Shaping a nanobody against ribosomal silencing factor RsfS

A tryptophan, with its broad double ring, sits in a helix near the C-terminal end of the Bacteroidales ribosomal silencing factor RsfS. It marks the site addressed here by a 114-residue nanobody. No binding measurements enter this document; every structure and every effect is a prediction.

Target sequence: MVVKKIENKLSQIMVEIAIKGMQDKKAKDITTIDLRNVEGSLFDYYVICTGNSPSHVDTISEAVDLEIKKSTGINPKKVEGLQNCQWVLLDYFDVIVHVMLEETRDFYKIEQMWKDAPQKHLENIE

Starting nanobody: QVQLVESGGGLVQAEGSLRLSCLVSGDLFGRGLLGWYRQAPGKQREFVARILADILISYADSVRGRFTISKDNSKKTLYLQMGSLQPEDTAVYYCRLTREDSYWGQGTQVTVSS

Predicted starting complex, target first:
């Protein structure tokens, strides 16, 4: 009984910390995808947001990294896409953070790839 | 129109190796979640491996360490390198591309003899 809540606590906490970093830098269209029931998934969650320029994508990505480091001491296992910042991926083992330009997000349509998994779409902050 | 064509299946002895190929026609190869699934006689189709953007790779536990998924973007071809094959790997193998919809190939038979 208690084990179920404890079992998922770290990855759920990391999702909320990532969202805070995204919101602090005014990322748009923040979406979470719960992958825990997807066959073969190594990850618990995707957290996806949109930046309006490569420099904004870079800024959001840095904020997420710093916020997670500050709150948990955890560094990403892997970071991809920093060279052009059209799509930055931060791999936190159970949680994958995607910070994308709008056109790149529309190109891949990650949410549609996982449309059968539970998703939450957060309202944008002014 | 997206079409997927698997090839490379066949009969192989246990502990052997085989490489499957999946040629993807159309513009979605670089934009989709690509994967391999398999279906043994009398069983449901099961996940084998998937790859997104050359970096997000997953494997079913039953094949981890023995199978390797990869792709060649210039040839629009998805691969599955299968090593240390066992009779329980016998199945029809399907490639899949997923975006808004899922697209499947017709399958290629892999038979592993003891």
């Amino acid at each position: 009984m208690v084990v179920k809540k404890i079992e998922n606590k770290l990855s759920q906490i990391m999702v909320e910390i990532a969202i805070k970093g995204m919101q602090d830098k005014k990322a748009k269209d923040i979406t979470t995808i719960d992958l825990r029931n997807v066959e073969g998934s190594l990850f618990d969650y995707y957290v996806i947001c949109t930046g309006n320029s490569p420099s904004h994508v870079d800024t959001i990505s840095e904020a997420v990294d710093l916020e997670i480091k500050k709150s948990t001491g955890i560094n990403p296992k892997k970071v991809e896409g920093l060279q052009n910042c059209q799509w930055v991926l931060l791999d936190y083992f159970d949680v994958i953070v995607h910070v994308m330009l709008e056109e790149t997000r529309d190109f891949y349509k990650i949410e549609q790839m996982w449309k059968d998994a539970p998703q939450k779409h957060l309202e944008n902050i002014e | 129109q997206v079409q997927l064509v698997e090839s490379g299946g066949g009969l192989v002895q246990a502990e052997g190796s085989l490489r499957l190929s999946c040629l993807v026609s159309g513009d979605l190869f670089g934009r989709g979640l690509l994967g391999w699934y398999r279906q043994a006689p009398g069983k449901q189709r099961e996940f084998v491996a998937r790859i997104l953007a050359d970096i997000l790779i997953s494997y079913a536990d039953s094949v981890r360490g023995r199978f390797t998924i990869s792709k060649d973007n210039s040839k629009k071809t998805l691969y599955l390198q299968m090593g240390s094959l066992q009779p329980e790997d016998t199945a029809v193998y399907y490639c899949r591309l997923t975006r808004e919809d899922s697209y499947w190939g017709q399958g290629t038979q892999v038979t592993v003899s003891s």

Numbering runs sequentially along each chain and follows no antibody scheme. Mutations are always in the nanobody, and each design is compared with its parent, the best design up to that point.

Problem. Arg31, in CDR1, rests against the target's Phe107. How would you characterise the predicted impact of R31V on the bound state?

Solution. The bound state is predicted to be destabilised, so Arg31 stays. The valine design cannot be placed reliably on the target. Arginine's flat, charged tip may suit an aromatic neighbour in a way that a short hydrocarbon cannot.

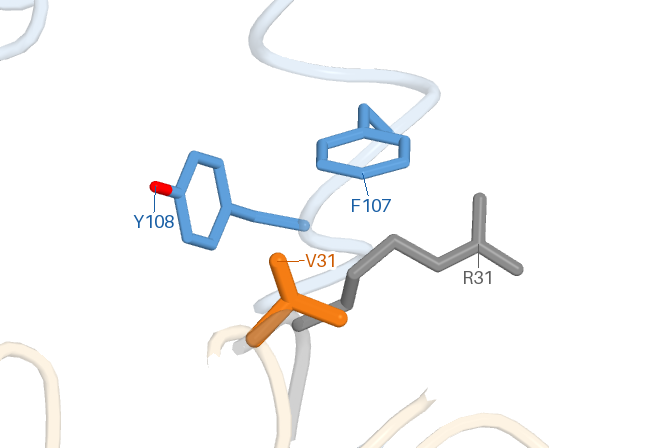
R31V is shown beside the target's Phe107 and Tyr108, with the old side chain gray, the new one orange and target residues blue. Dashes in these pictures mark polar contacts in a single prediction; the text follows the consensus of the predictions, so the two can differ.

Problem. Ile55, in CDR2, lies against Glu80 and Leu89 on the target's strands. Would I55Q be a predicted gain or loss for binding?

Solution. Neither one, and the parent is kept. Glutamine holds on to Glu80 but leaves Leu89, while the nanobody's Leu52 picks up the target's Ile110. Position 55 does not appear to need a hydrophobic side chain.

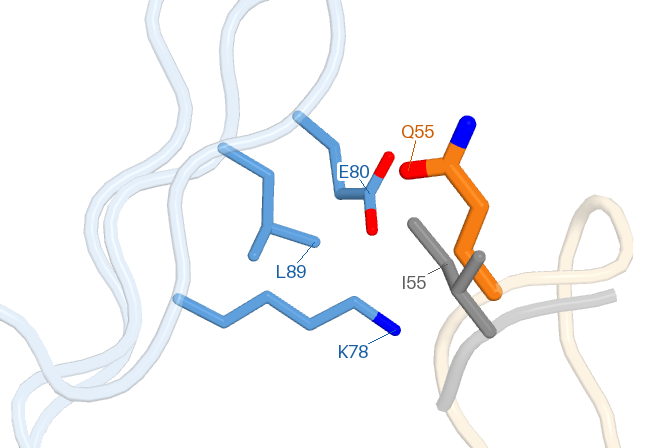
I55Q is shown with the target's Lys78, Glu80 and Leu89.

Problem. Leu33, in CDR1, packs against Met113 and Trp114 of the target. Classify the expected effect of L33M on affinity: enhancing, neutral, or detrimental?

Solution. Neutral in the model, so leucine remains. Methionine meets the same residues, probably because it is similar in size, nonpolar and flexible enough to fill the same space.

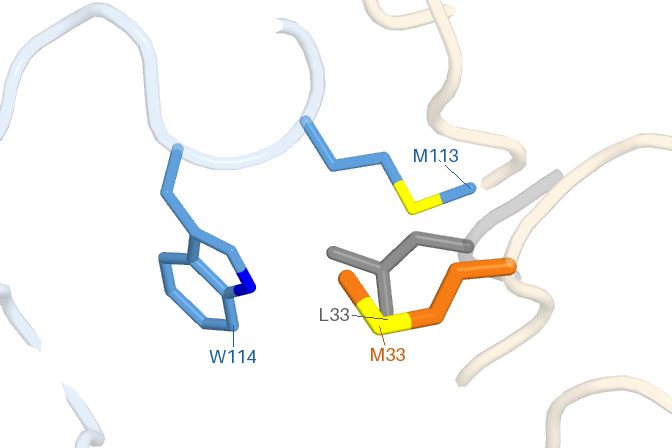
L33M is shown with the target's Met113 and Trp114.

Problem. Arg50, in CDR2, hydrogen-bonds to the backbone of the target's Glu39 and leans on its Trp114. Thr98, in CDR3, only grazes the target's Met113. Is predicted binding gained or reduced with R50Y/T98S?

Solution. Predicted binding is reduced, and both mutations are dropped. No dependable arrangement of the complex emerges. Arg50 is the likelier loss, since it links a loop and a helix of the target, but the paired changes cannot be separated.

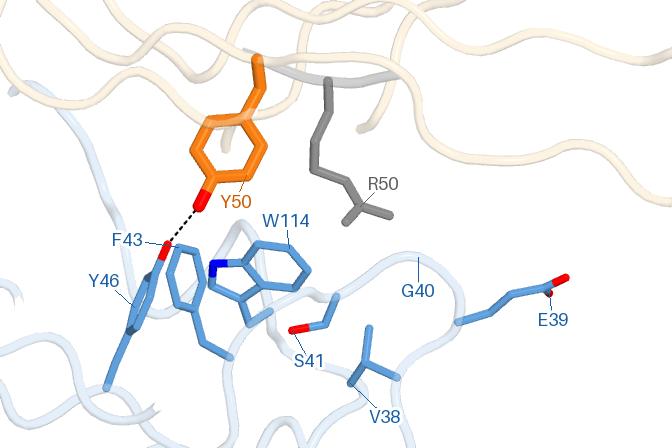
R50Y is shown with target residues including Glu39, Gly40 and Trp114.

Problem. Leu33 of the parent sits against the target's Met113 and Trp114. Would ordering L33I be expected to give me a better binder than I have now?

Solution. No, a far worse binder is predicted, with no trustworthy bound structure, and Leu33 stays. Isoleucine is as hydrophobic as leucine but branches at the beta carbon, right next to the backbone. Leucine and methionine do not, which suggests that shape matters here.

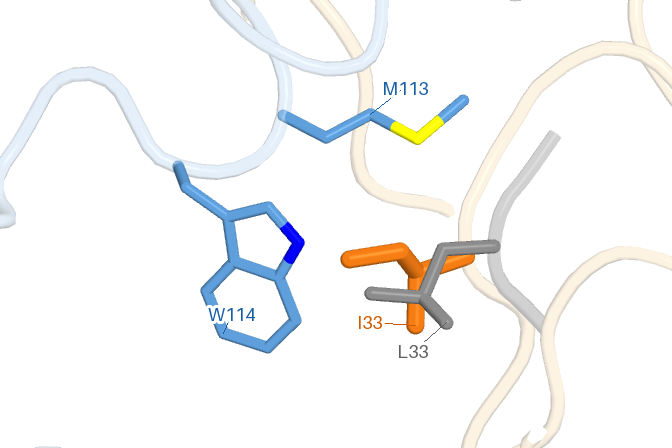
L33I is shown with Met113 and Trp114 of the target.

Problem. Ser58, in CDR2, brushes the target's Gly40, Leu42 and Phe43. Arg99, in CDR3, hydrogen-bonds to the backbone of the target's Phe107 and lies against its Lys109, another positive residue. What is the predicted impact of S58D/R99H on the bound state?

Solution. The modelled bound state is stabilised, and this design becomes the parent. His99 bonds to the target's backbone at both Phe107 and Tyr108 and still packs on Lys109. Asp58 lightly touches the same loop as before, now including Ser41, and the nanobody's Arg31 gains a hydrogen bond to the Phe107 backbone. A largely uncharged histidine plausibly relieves repulsion from Lys109, though either mutation could contribute.

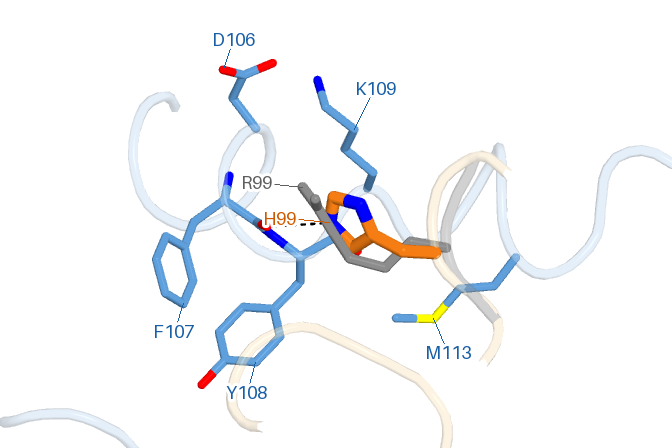
R99H is shown with target residues including Phe107, Tyr108 and Lys109.

Problem. Leu33 contacts the target's Met113 and Trp114, while Thr98 scarcely reaches that methionine. Would L33F/T98E be a gain or a loss for predicted binding?

Solution. A predicted loss, so the parent stands. Phe33, Glu98 and Arg50 all press on the target's Met113, but position 33 loses Trp114. The nanobody's Leu52 also leaves Met113, and its Arg31 gives up the backbone bond. Two larger side chains may crowd the methionine, although neither can be blamed alone.

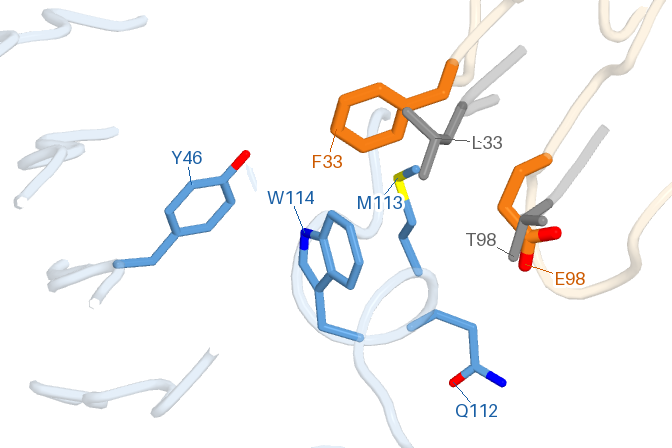
L33F/T98E is shown with target residues including Gln112, Met113 and Trp114.

Problem. In CDR2, Ala53 touches the target's Trp87 and Leu56 touches its Leu89. Is the computed effect of A53D/L56R on affinity enhancing, neutral, or detrimental?

Solution. Strongly detrimental by prediction, and the pair is discarded. The model finds no convincing way to seat the nanobody. Both mutations put charge against a hydrophobic patch, where shedding water would be costly, so either or both may be responsible.

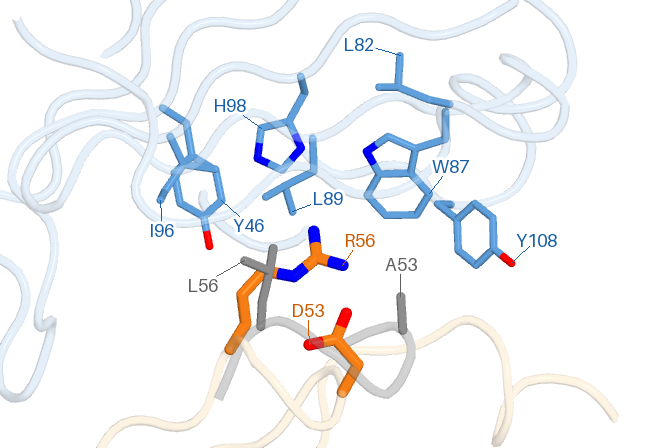
A53D/L56R is shown with target residues including Trp87, Leu89 and Ile96.

Problem. Leu33 faces the target's Met113 and Trp114, and Leu52, in CDR2, nestles among its Trp87, Ile110 and Met113. Is modelled binding gained or reduced with L33Q/L52I?

Solution. Modelled binding is greatly reduced, and both leucines are kept. The binding geometry becomes uncertain. Glutamine brings a polar amide to a nonpolar surface, and isoleucine moves a branch toward the backbone; this design cannot tell which matters more.

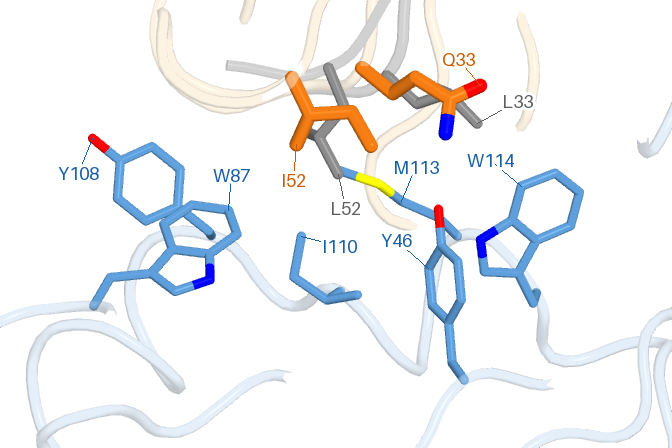
L33Q/L52I is shown with target residues including Trp87, Ile110, Met113 and Trp114.

Problem. Arg31 now both packs on the target's Phe107 and hydrogen-bonds to its backbone. Would ordering R31M give me a better predicted binder?

Solution. No, a worse one is predicted, with no reliable placement, so arginine stays. Methionine supplies much of the length that valine lacks, yet it also falls short. The common loss is the guanidinium group, suggesting that its charge, flat shape or hydrogen bonding is what counts.

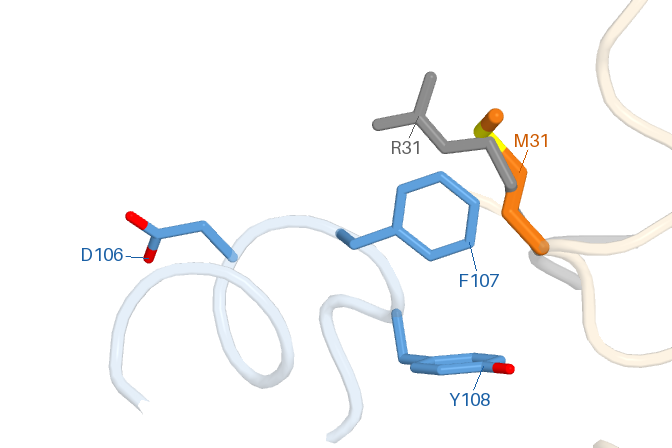
R31M is shown with the target's Asp106, Phe107 and Tyr108.

Problem. Tyr59, in CDR2, makes only glancing contact with the target's Gly40. How would you characterise the computed impact of Y59F on the bound state?

Solution. The computed bound state is essentially unaltered, and the parent is retained. Phe59 just skims the target's Leu42. At this fringe of the interface, the hydroxyl seems dispensable.

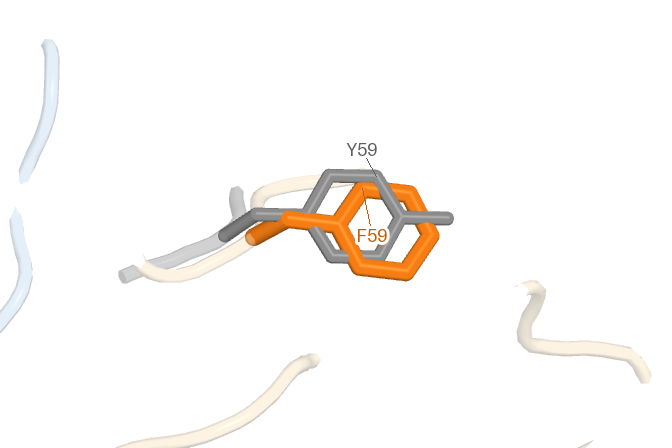
Y59F is shown with no target residue near enough to be drawn.

Problem. Asp58 lightly touches the target's loop from Gly40 to Phe43. Glu100, in CDR3, packs and forms a salt bridge with the target's Lys109, and its backbone hydrogen-bonds to the target's Lys115. Would D58S/E100D be an expected gain or loss for binding?

Solution. An expected loss, and neither mutation is kept. Ser58 grazes only Leu42, Asp100 makes just faint contact with the target's Lys109, Gln112 and Lys115, and the nanobody's Arg31 loses its backbone bond. Aspartate keeps the charge but may be too short for the salt bridge. Because position 100 changes too, the reversion at 58 does not reveal what Asp58 is worth.

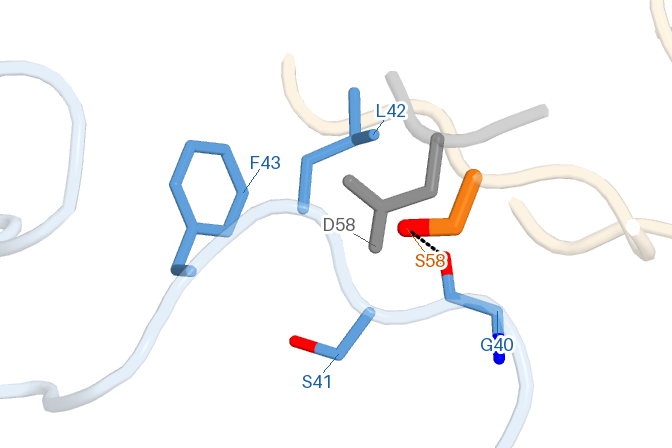
D58S is shown with the target's Gly40, Ser41, Leu42 and Phe43.

Problem. Leu52 is surrounded by the target's Trp87, Ile110 and Met113. Classify the predicted effect of L52F on affinity: enhancing, neutral, or detrimental?

Solution. Enhancing, in the prediction, and Phe52 joins the parent. The ring keeps the same partners. Elsewhere, the nanobody's Leu56 gains the target's Tyr46 and Ile96, and His99 packs on its Tyr108, while Ile55 lets go of its Glu80. The larger nonpolar side chain probably fills this hollow better and helps its neighbours settle.

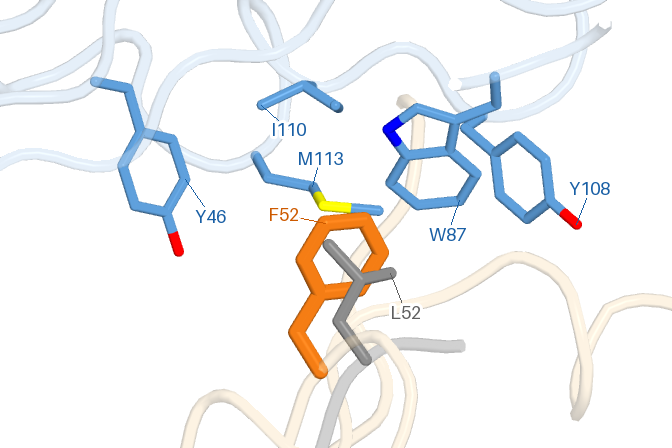
L52F is shown with target residues including Trp87, Ile110 and Met113.

Problem. Phe52 now occupies the space between the target's Trp87, Ile110 and Met113. Is expected binding gained or reduced with F52N?

Solution. Expected binding is sharply reduced, so Phe52 stays. No credible complex is obtained. Asparagine would probably leave the hollow underfilled and bury an amide among nonpolar side chains.

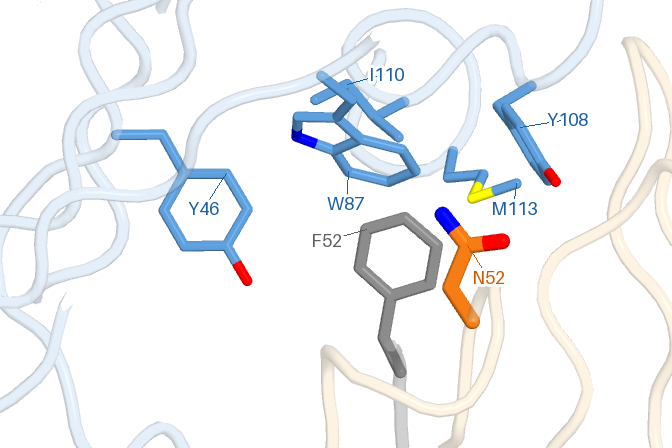
F52N is shown with target residues including Trp87, Tyr108, Ile110 and Met113.

Problem. The Phe52 ring contacts the same Trp87, Ile110 and Met113 of the target. Would ordering F52Y be predicted to give me a better binder?

Solution. No, the prediction is a much worse binder whose position on the target is unresolved, and phenylalanine is kept. The only addition is a hydroxyl, which may find neither room nor a hydrogen-bond partner. The same chemical difference that hardly matters at position 59 is decisive here.

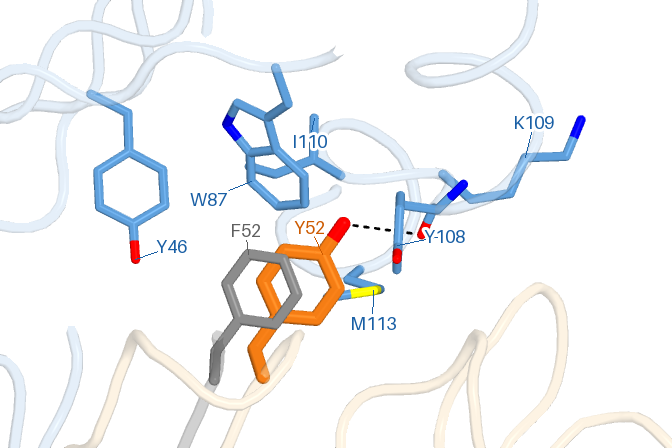
F52Y is shown with target residues including Tyr46, Trp87, Ile110 and Met113.

Problem. Ala53 offers its methyl group to the target's Trp87. How would you characterise the modelled impact of A53I on the bound state?

Solution. The bound state is predicted to be stabilised, making this the new parent. Ile53 still lies on Trp87, presumably covering more of the ring, and the nanobody's Phe52 now reaches the target's Tyr108. Ile55 trades the target's Leu89 for its Glu80. Arg31 loses its backbone bond, so that bond alone is unlikely to explain the preference for arginine.

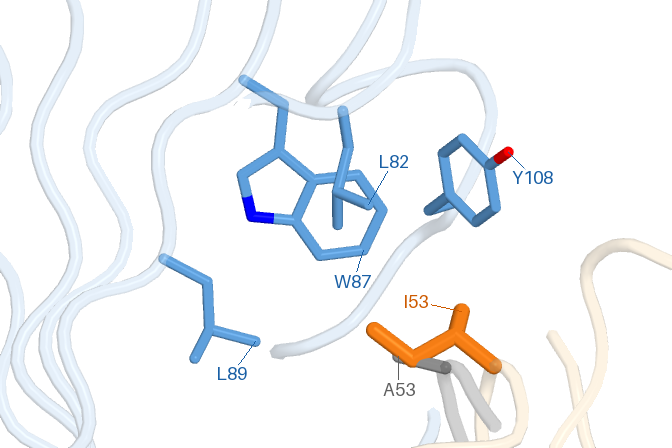
A53I is shown with the target's Leu82, Trp87, Leu89 and Tyr108.

Problem. His99 hydrogen-bonds to the target's backbone at Phe107 and Tyr108 and packs on its Tyr108 and Lys109. Would H99W be a predicted gain or loss for binding?

Solution. A predicted loss, so His99 remains. Tryptophan keeps the Phe107 bond and the Lys109 contact but loses Tyr108 altogether. The nanobody's Arg31 also leaves Tyr108, though it regains its bond to Phe107. The bulkier ring, with only one nitrogen, seems less able to match this stretch of backbone.

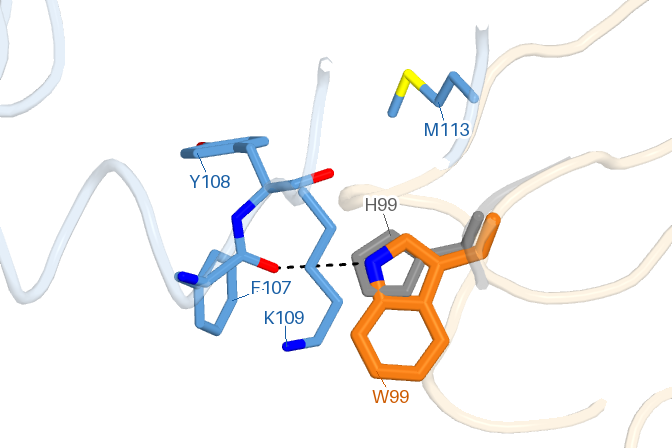
H99W is shown with the target's Phe107, Tyr108, Lys109 and Met113.

The best design overall carries L52F/A53I/S58D/R99H. It is predicted to bind far better than the starting nanobody, and its interface is modelled with confidence.

Final nanobody: QVQLVESGGGLVQAEGSLRLSCLVSGDLFGRGLLGWYRQAPGKQREFVARIFIDILIDYADSVRGRFTISKDNSKKTLYLQMGSLQPEDTAVYYCRLTHEDSYWGQGTQVTVSS

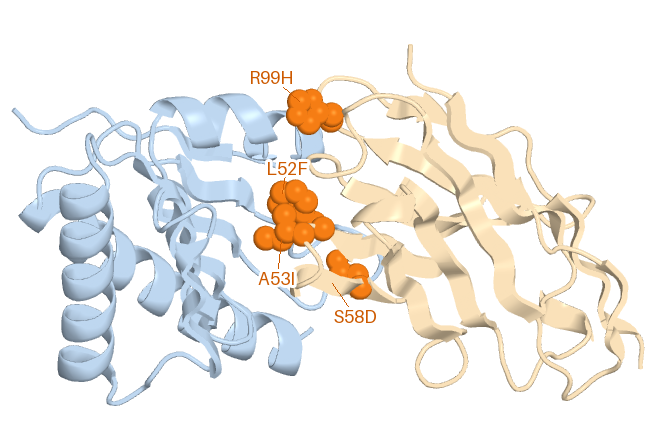
The whole final complex is shown with the target pale blue, the nanobody pale orange and the side chains that differ from the start as orange spheres.

The predictions favor a hydrophobic centre on the nanobody. Phenylalanine at 52 sits among the target's Trp87, Tyr108, Ile110 and Met113, and isoleucine at 53 covers its Trp87. Leucine or methionine at 33 suits the target's Met113 and Trp114, while Leu56 ends up against its Phe43, Tyr46 and Ile96.

Around that centre they favor polar residues of the proper reach: arginine at 31 beside the target's Phe107, and a compact histidine at 99 along its Phe107 and Tyr108 backbone. Arg50 bonds to the target's Glu39 backbone, Asp58 bonds to its Leu42 backbone in the final model, and Glu100 pairs with its Lys109, although these three are tested only alongside other mutations. Positions 55 and 59 tolerate the substitutions tried.

The predictions argue against polar groups at 52, even a single hydroxyl, as well as beta branching at 33, nonpolar replacements at 31 and tryptophan at 99. On the weaker evidence of paired mutations, they also discourage charge at 53 and 56, crowding around the target's Met113, and a shorter acid at 100.